Student: The target is the arsenate reductase ArsC from Methanoregula: MKTVLFICSFNSVRSQIAEGLLNTRCPDRYRAFSAGVAPGGLSPHAVAVMDDVGIDISLQKSKKLTVFSTTRFDYIITMCDHVKLAAATSFPSGGTRVHRHFDTPSEVREDKTAILTDFRTLRDDIDAWLTKIFPDCPKQGT

The starting binder is a nanobody: DVQLQASGGGSVQAGGSLRLSCVASQNISIFDLVGWYRQVPGSQRERVALIFNGRPRYAGSVEGRFTISRDNAKNSIYLQMNNLKPEDSAVYYCRAINSGSYWGQGTQVTVSS

The two are predicted to dock like this:
């Protein structure tokens, strides 16, 4: 069992989706966690688009990196450019480092259907990216 | 700060019905997502039902038996529970989510066979 920490700025969207996807895809090989530098609360839009694919993230928590200050991870994965320094400072001898910036879609638009479409696109982009990082994880069961 | 007050729990025999209510201290129209969760001692809390943008969703174990609704005029979220089974016994919690996440205190439901 390998441990994986996903980090984004607010731990509201990107890292929460990644945590949910990996824990569903590969529960026997990986245990995923997430955190942020400035927790902003779990996004209802993230909950909704993950529910669309049968994954319940509604009990996941938006939390600060410091809750893991004494935890060693096999993977430290940063999902926005702004958190690379904070991740390096908080986990100076942590395991494998992976980085890819994702933009978080706006949650403030006139067309609420367009908001969900943007969040579905982000979910699918993260899912495809996780397939590349963790090629030993089958997609079936998501 | 938002406070949620859950009520309507109680004891009922299998096959019976209960209606849970959850009253918010502020206008619940500000919440994108509302729901009901339940917890049996020693287990993790589990999702029972949620509403997002007027669309209700249910756990498979309760679909067809439970109905979630919201009434923005009364600042209330409801869970109608029909054909109750002993395995439905738990503490039920209402929840409301926008940029924050808010929980009710819980209300006990006990179903005897």
């Amino acid at each position: 069992m390998k441990t994986v920490l996903f980090i984004c700025s607010f731990n509201s969207v990107r890292s929460q989706i990644a945590e949910g996807l990996l824990n569903t895809r590969c529960p026997d090989r990986y245990r995923a966690f997430s955190a942020g530098v400035a927790p902003g609360g779990l996004s209802p839009h993230a909950v909704a688009v993950m529910d669309d694919v049968g994954i319940d993230i509604s009990l996941q928590k938006s939390k600060k990196l410091t809750v893991f200050s004494t935890t060693r991870f096999d993977y430290i994965i940063t999902m926005c450019d702004h958190v690379k320094l904070a991740a390096a400072t908080s986990f100076p001898s942590g395991g494998t480092r992976v980085h890819r910036h994702f933009d978080t879609p706006s949650e403030v638009r006139e067309d609420k259907t367009a908001i969900l479409t943007d969040f579905r696109t982000l979910r699918d982009d993260i899912d495809a990216w996780l397939t590349k990082i963790f090629p030993d994880c089958p997609k079936q069961g998501t | 700060d938002v406070q949620l007050q859950a009520s309507g729990g109680g004891s009922v025999q299998a096959g019976g019905s209960l209606r849970l209510s959850c009253v918010a201290s502020q206008n619940i129209s500000i919440f994108d997502l509302v729901g009901w969760y339940r917890q049996v001692p020693g287990s993790q809390r589990e999702r029972v039902a949620l509403i997002f943008n007027g669309r209700p969703r249910y756990a498979g174990s309760v679909e067809g038996r439970f109905t979630i609704s919201r009434d923005n005029a009364k600042n209330s979220i409801y869970l109608q529970m029909n054909n109750l089974k002993p395995e439905d016994s738990a503490v039920y919690y209402c929840r409301a989510i926008n940029s924050g996440s808010y929980w009710g205190q819980g209300t006990q439901v006990t179903v005897s066979s």

Which part of the target are we looking at?

Tutor: A helix carrying Pro44, His45, Val47, Ala48 and Asp51, with loops on either side that include Ser43, Asp56, Ser58 and Leu59. The target's Glu107, Lys112 and Leu116 lie nearby. Numbering runs sequentially along each chain, with no antibody scheme. All the structures and changes in binding here are predictions, not measurements.

Student: What does Arg57Ala do in the binder's CDR2?

Tutor: Computed binding goes down. The mutation trades a long, positive side chain for a methyl group, but neither this variant nor the starting design can be placed reliably on the target, so contacts cannot explain it. The starting design remains the parent, the best design so far, on which each variant is built.

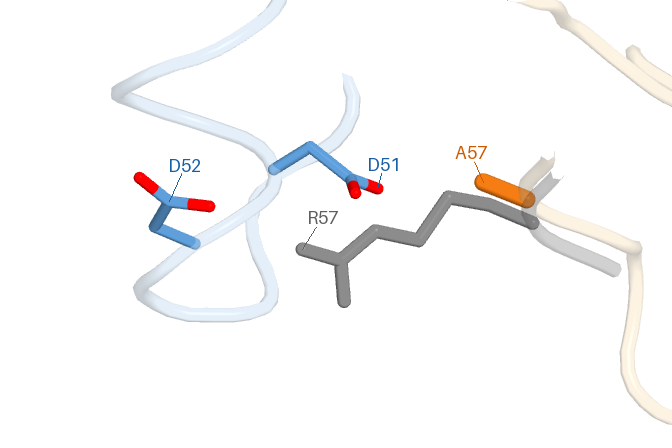
Arg57Ala, with the old side chain in gray, the new one in orange, and target residues Asp51 and Asp52 in blue. Only one of the repeated predictions is pictured each time, with dashes for its possible hydrogen bonds; the description keeps to bonds found in a majority of the models.

Student: And Arg95Lys, in CDR3?

Tutor: It underperforms the parent in silico and is dropped. Lysine keeps the charge, so arginine's shape or hydrogen bonding may matter, but there is still no dependable pose to check.

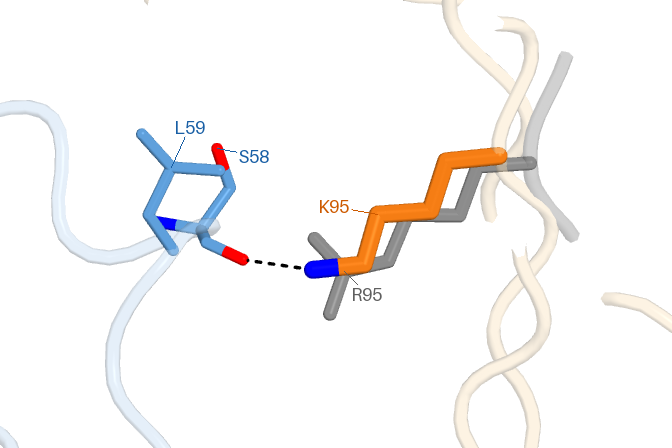
Arg95Lys, shown with target residues Ser58 and Leu59.

Student: What about Leu33Ile, in CDR1?

Tutor: This variant is less likely to bind, by the model, so Leu33 stays. Isoleucine moves the side chain's branch closer to the backbone. With the binder's placement uncertain, the reason for the cost is unknown.

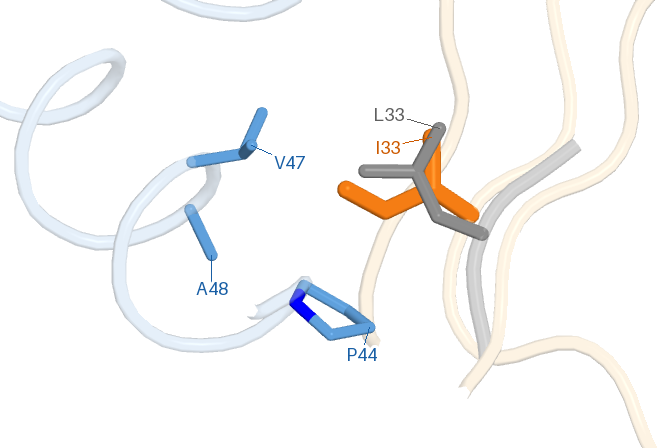
Leu33Ile, with the target's Pro44, Val47 and Ala48.

Student: Suppose Asn53Asp in CDR2 comes with Ile97Leu in CDR3.

Tutor: Computed binding rises sharply, and this becomes the parent. The binder now settles into a defined pose. Its Leu97 rests against target Pro44, a good nonpolar match, while its Asp53 only grazes target Leu116. The mutations arrive together, so neither can take the credit alone.

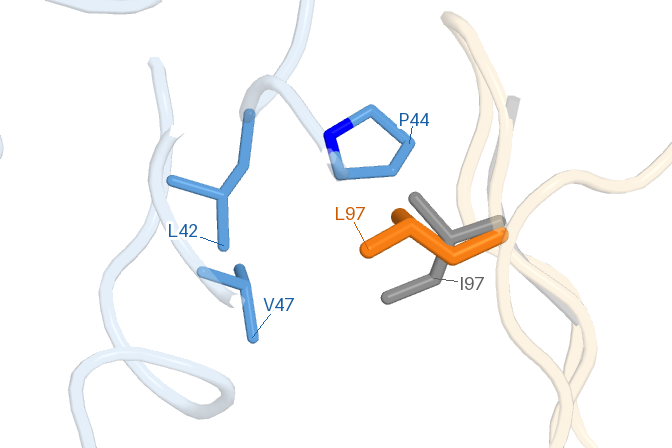
Ile97Leu, with target residues Leu42, Pro44 and Val47.

Student: How do Leu97Phe and Ser99Asp fare, both in CDR3?

Tutor: They underperform badly in silico, and neither is kept. In the parent, Leu97 meets target Pro44 and Ser99 brushes target Gly40 and Gly41, whereas the variant has no reliable pose. The larger ring may not fit, or the new charge may be unwelcome beside that loop.

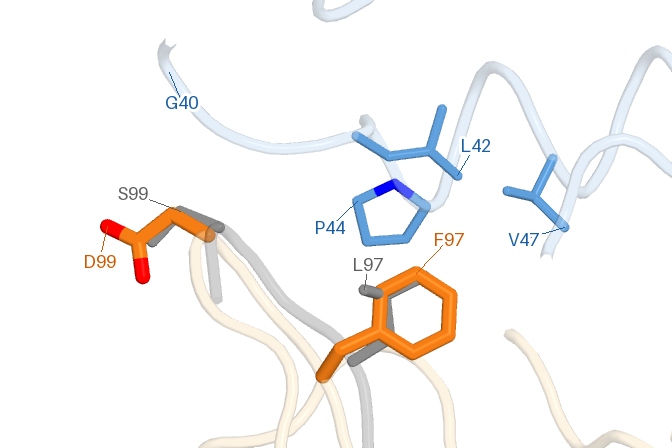
Leu97Phe and Ser99Asp, with the target's Gly40, Leu42, Pro44 and Val47.

Student: And Ser99Tyr on its own?

Tutor: Computed binding goes up, and Tyr99 is carried forward. Where serine hardly reached the target, tyrosine lies against Ser12, the stretch from Gly40 to Pro44, and Glu107, to which it also hydrogen-bonds. A broad ring with a polar tip seems to suit this loop surface.

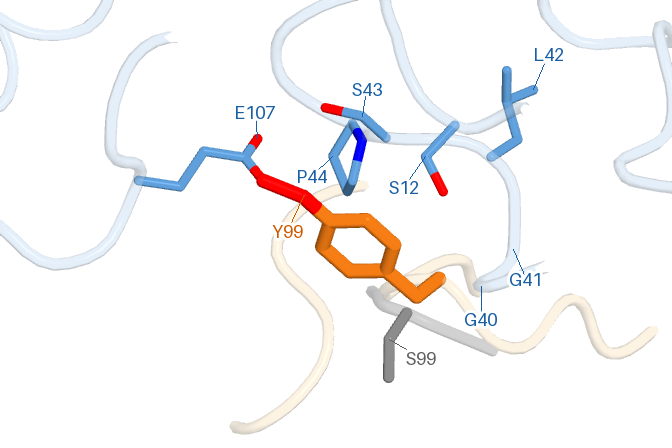
Ser99Tyr, with target residues Ser12, Gly40 to Pro44, and Glu107.

Student: What happens with Phe52Tyr, in CDR2?

Tutor: By the model, the variant is far more likely to bind, and it becomes the parent. The ring keeps its place against target Pro44, His45, Ala48 and Leu116, and gains a hydrogen bond to His45. Adding a polar bond without giving up that packing probably helps, though other contacts shift too. Binder Arg47 gains a salt bridge to target Asp56, binder Arg57 moves from target Ala48 to Asp51, and binder Tyr99 leaves target Gly41 while gaining a hydrogen bond to Ser43.

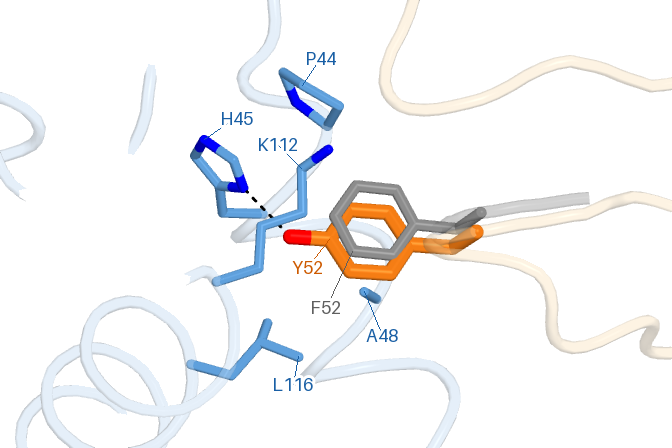
Phe52Tyr, with the target's Pro44, His45, Ala48, Lys112 and Leu116.

Student: What does reversing a CDR3 charge with Arg95Glu do?

Tutor: Computed binding falls steeply, so Arg95 stays. Arginine donates a hydrogen bond to the backbone of target Ser58, while glutamate, which cannot act as that donor, only skims the residue. Binder Leu97 picks up contact with target Leu42, evidently too little to compensate.

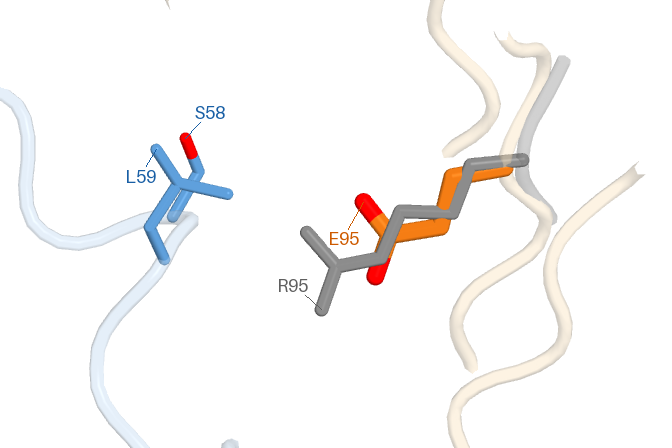
Arg95Glu, with target residues Ser58 and Leu59.

Student: And Leu50Tyr, in CDR2?

Tutor: Computed binding is about level, and the parent is unchanged. Leucine had only a glancing contact with target Val47, whereas tyrosine presses against target Asp51 and hydrogen-bonds to it. Binder Tyr99 also regains target Gly41. However, binder Arg57 loses its packing against Asp51 and its salt bridges to target Asp51 and Asp52, so the gains and losses may cancel.

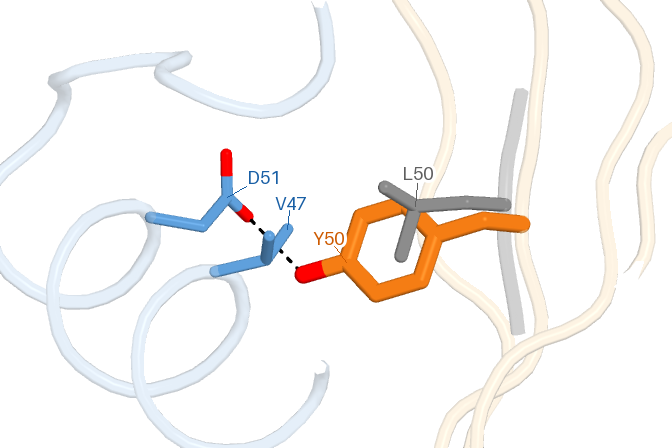
Leu50Tyr, with the target's Val47 and Asp51.

Student: How about Tyr99Trp, in CDR3?

Tutor: It underperforms in silico, and tyrosine is retained. On the target, tryptophan still hydrogen-bonds to Glu107 and newly reaches His45, but it gives up Ser12, Leu42 and the hydrogen bond to Ser43. The bigger ring appears to match the loop less well.

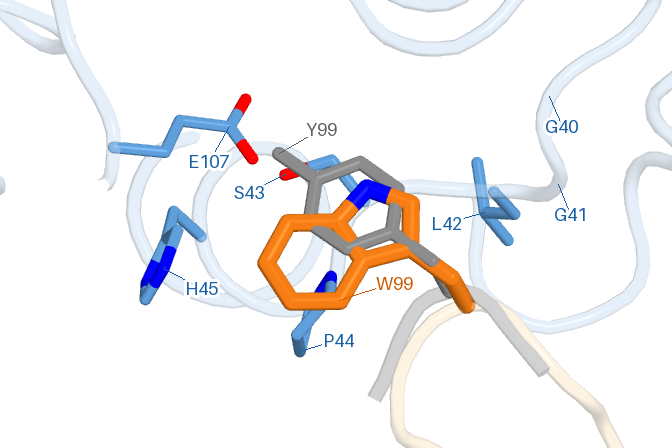
Tyr99Trp, with target residues Gly40 to His45 and Glu107.

Student: Take one mutation in each CDR: Leu33Pro, Tyr52Gly and Tyr99Arg.

Tutor: That variant is much less likely to bind, by the model, and is discarded. In the parent, Leu33 sits against target Val47, and both tyrosines pack and hydrogen-bond around target Pro44. The variant has no trustworthy placement. Losing both rings is a plausible cause, though proline could also distort CDR1.

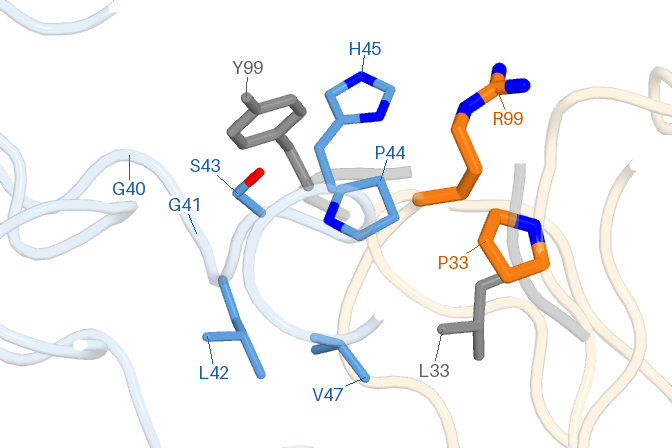
Tyr99Arg and Leu33Pro, with the variant laid onto the parent's pose, alongside target residues Gly40 to His45 and Val47.

Student: What about Asp32Glu and Leu33Tyr in CDR1, with Leu50Lys in CDR2?

Tutor: Together they outperform the parent in silico, and all three are carried forward. Glu32 keeps the salt bridge to target Lys112 but sheds aspartate's packing against Pro44, His45 and Lys112. Tyr33 lies against target Val47, as leucine did. Lys50 exchanges a faint touch on Val47 for packing and a salt bridge with target Asp51, while binder Arg57 loses its bridges to Asp51 and Asp52. Lysine suits that acidic spot chemically, but its contribution is not isolated.

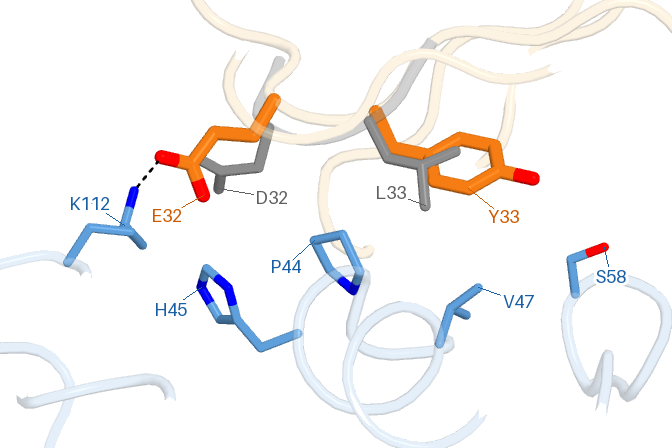
Asp32Glu and Leu33Tyr, with the target's Pro44, His45, Val47, Ser58 and Lys112.

Student: What does Tyr52Val do in CDR2?

Tutor: Computed binding drops a long way, so Tyr52 stays. Valine reaches only target Ala48, leaving Pro44, Leu116 and His45 with its hydrogen bond. Elsewhere, binder Leu97 comes off Pro44, and a salt bridge to target Asp51 passes from binder Arg47 to Arg57. CDR1 gains some packing, but valine seems too short to fill the ring's place.

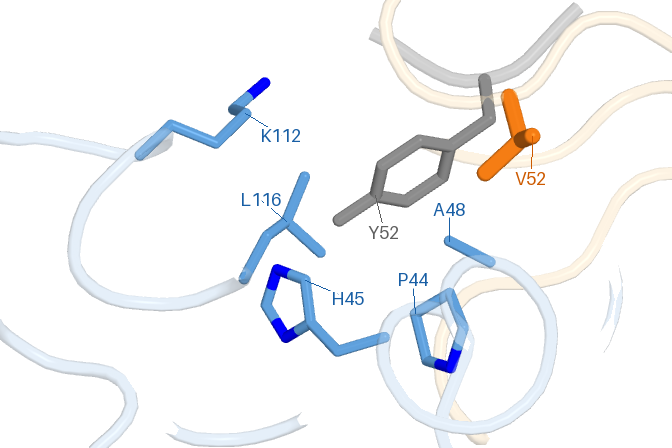
Tyr52Val, with target residues Pro44, His45, Ala48, Lys112 and Leu116.

Student: And Arg95Gly, in CDR3?

Tutor: In silico it underperforms by a wide margin, and the parent stands. Glycine makes no lasting contact, so the hydrogen bond to the backbone of target Ser58 disappears. Binder Leu97 also loses target Pro44, and binder Tyr99 swaps its packing against target Leu42 for a bond between their backbones. This suggests that arginine also helps hold CDR3 in shape.

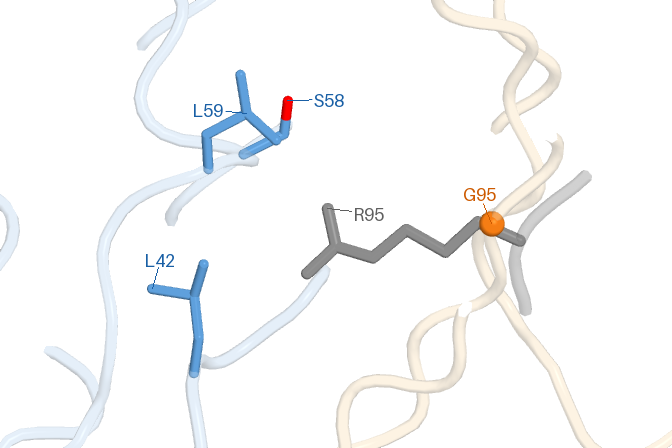
Arg95Gly, with the target's Leu42, Ser58 and Leu59.

Student: How does Glu32Lys in CDR1 fare with Tyr52Thr and Arg57Lys in CDR2?

Tutor: The model makes this variant far less likely to bind, and it is set aside. Lys32 touches target His45, but puts a positive charge near target Lys112 where there was a salt bridge. Thr52, like valine, keeps only target Ala48. Lys57 retains the hydrogen bond to the backbone of target Asp51 but loses the packing there. Repulsion and the missing ring could both contribute.

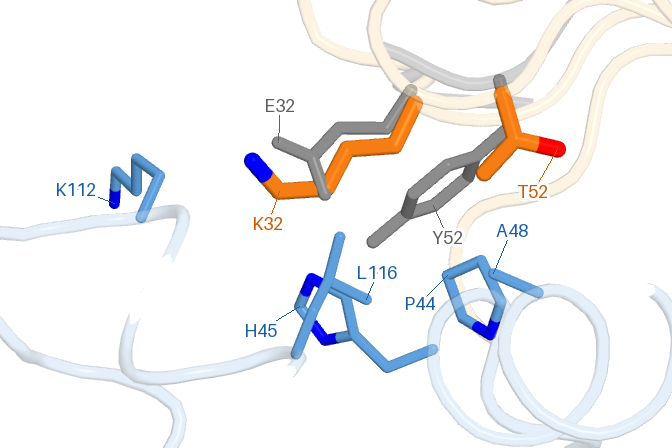
Tyr52Thr and Glu32Lys, with target residues Pro44, His45, Ala48, Lys112 and Leu116.

Student: What about Tyr33Leu in CDR1, with Tyr52Trp and Asp53Ala in CDR2?

Tutor: Computed binding goes down heavily, and none is kept. The parent has Tyr33 on target Val47, Tyr52 bonded to target His45 and Asp53 just brushing target Lys112, but the variant finds no settled pose. Earlier parents docked with Leu33, so suspicion falls more on tryptophan's bulk or the loss of Asp53.

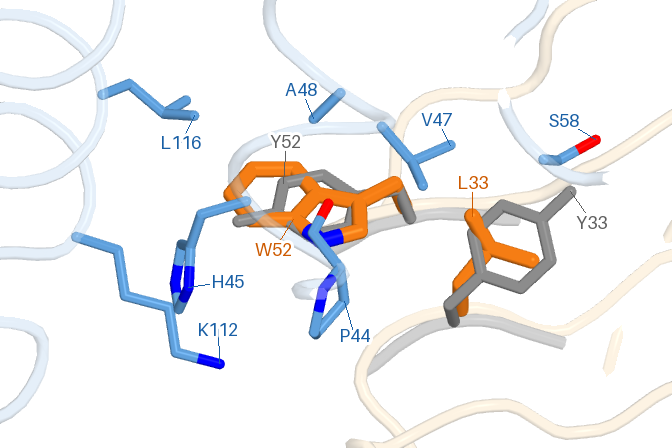
Tyr52Trp and Tyr33Leu, with target residues including Pro44, His45, Val47, Ala48 and Leu116.

Student: And Leu97Ala with Tyr99Ile, in CDR3?

Tutor: The pair greatly underperforms in silico, leaving the parent in place. The binder's position again becomes uncertain. Alanine has less reach toward target Pro44 than leucine, and isoleucine's side chain cannot make tyrosine's hydrogen bonds to target Ser43 and Glu107. Either loss might be responsible.

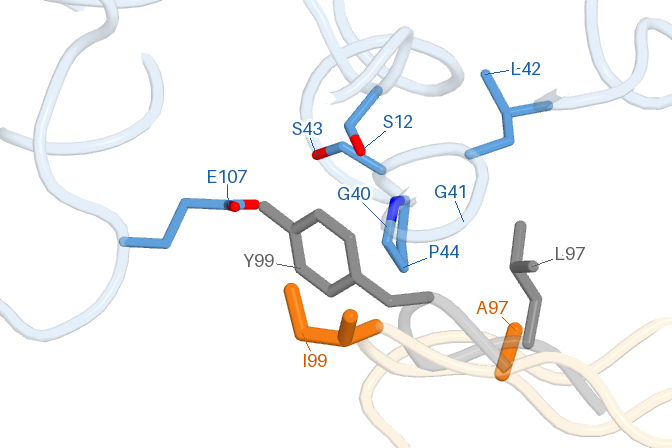
Tyr99Ile and Leu97Ala, with the target's Ser12, Gly40 to Pro44, and Glu107.

Student: What do Tyr52Leu in CDR2 and Tyr99Trp in CDR3 do together?

Tutor: Binding becomes much less likely, by the model, so both tyrosines stay. No clear pose emerges, and the hydroxyl-bearing side chains that bonded to target His45 and Ser43 are gone. Tyr99Trp alone cost less in an earlier parent, which suggests that Leu52 adds to the damage.

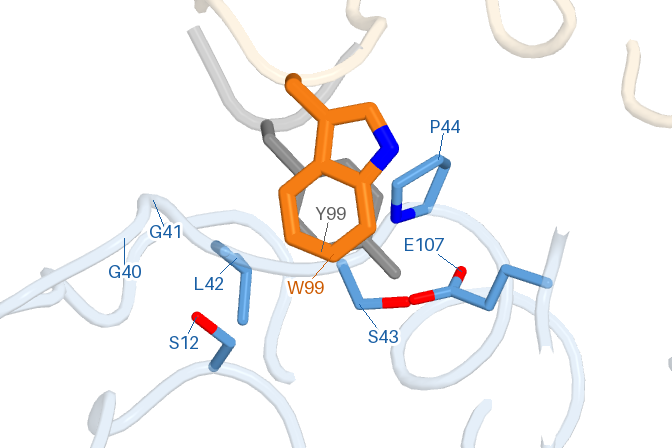
Tyr99Trp, with target residues Ser12, Gly40 to Pro44, and Glu107.

Student: Which design comes out best overall?

Tutor: The one carrying Asp32Glu, Leu33Tyr, Leu50Lys, Phe52Tyr, Asn53Asp, Ile97Leu and Ser99Tyr. Its computed binding is far above that of the starting design, and its interface is predicted with confidence.

Its sequence is: DVQLQASGGGSVQAGGSLRLSCVASQNISIFEYVGWYRQVPGSQRERVAKIYDGRPRYAGSVEGRFTISRDNAKNSIYLQMNNLKPEDSAVYYCRALNYGSYWGQGTQVTVSS

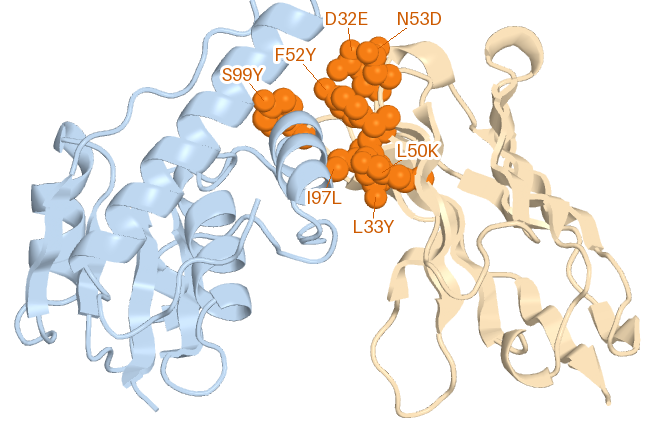
The whole final complex, with the target in pale blue, the binder in pale orange, and side chains that differ from the start as orange spheres.

Student: So what does this target want from a binder?

Tutor: The predictions favor two binder tyrosines around target Pro44, each combining packing with hydrogen bonding: Tyr52 to His45, and Tyr99 to Ser43 and Glu107. They also favor arginine at binder position 95, reaching the backbone of target Ser58. Single mutations support all three.

With support only from combined mutations, they favor binder Leu97 against target Pro44, an acidic residue at 32 facing target Lys112, and a side chain at 33 that covers target Val47. The target's acidic Asp51 and Asp56 are met by a positive group of binder residues, Arg47, Lys50 and Arg57. Framework Tyr37 and Trp103 cover target Leu59, though no variant tests them.

The predictions disfavor small side chains at binder position 52, tryptophan at 99, replacing Arg95 and, less certainly, a positive charge beside target Lys112. They also suggest judging a new contact by what it displaces, since Tyr50 gains a hydrogen bond at its neighbor's expense and leaves computed binding about where it was.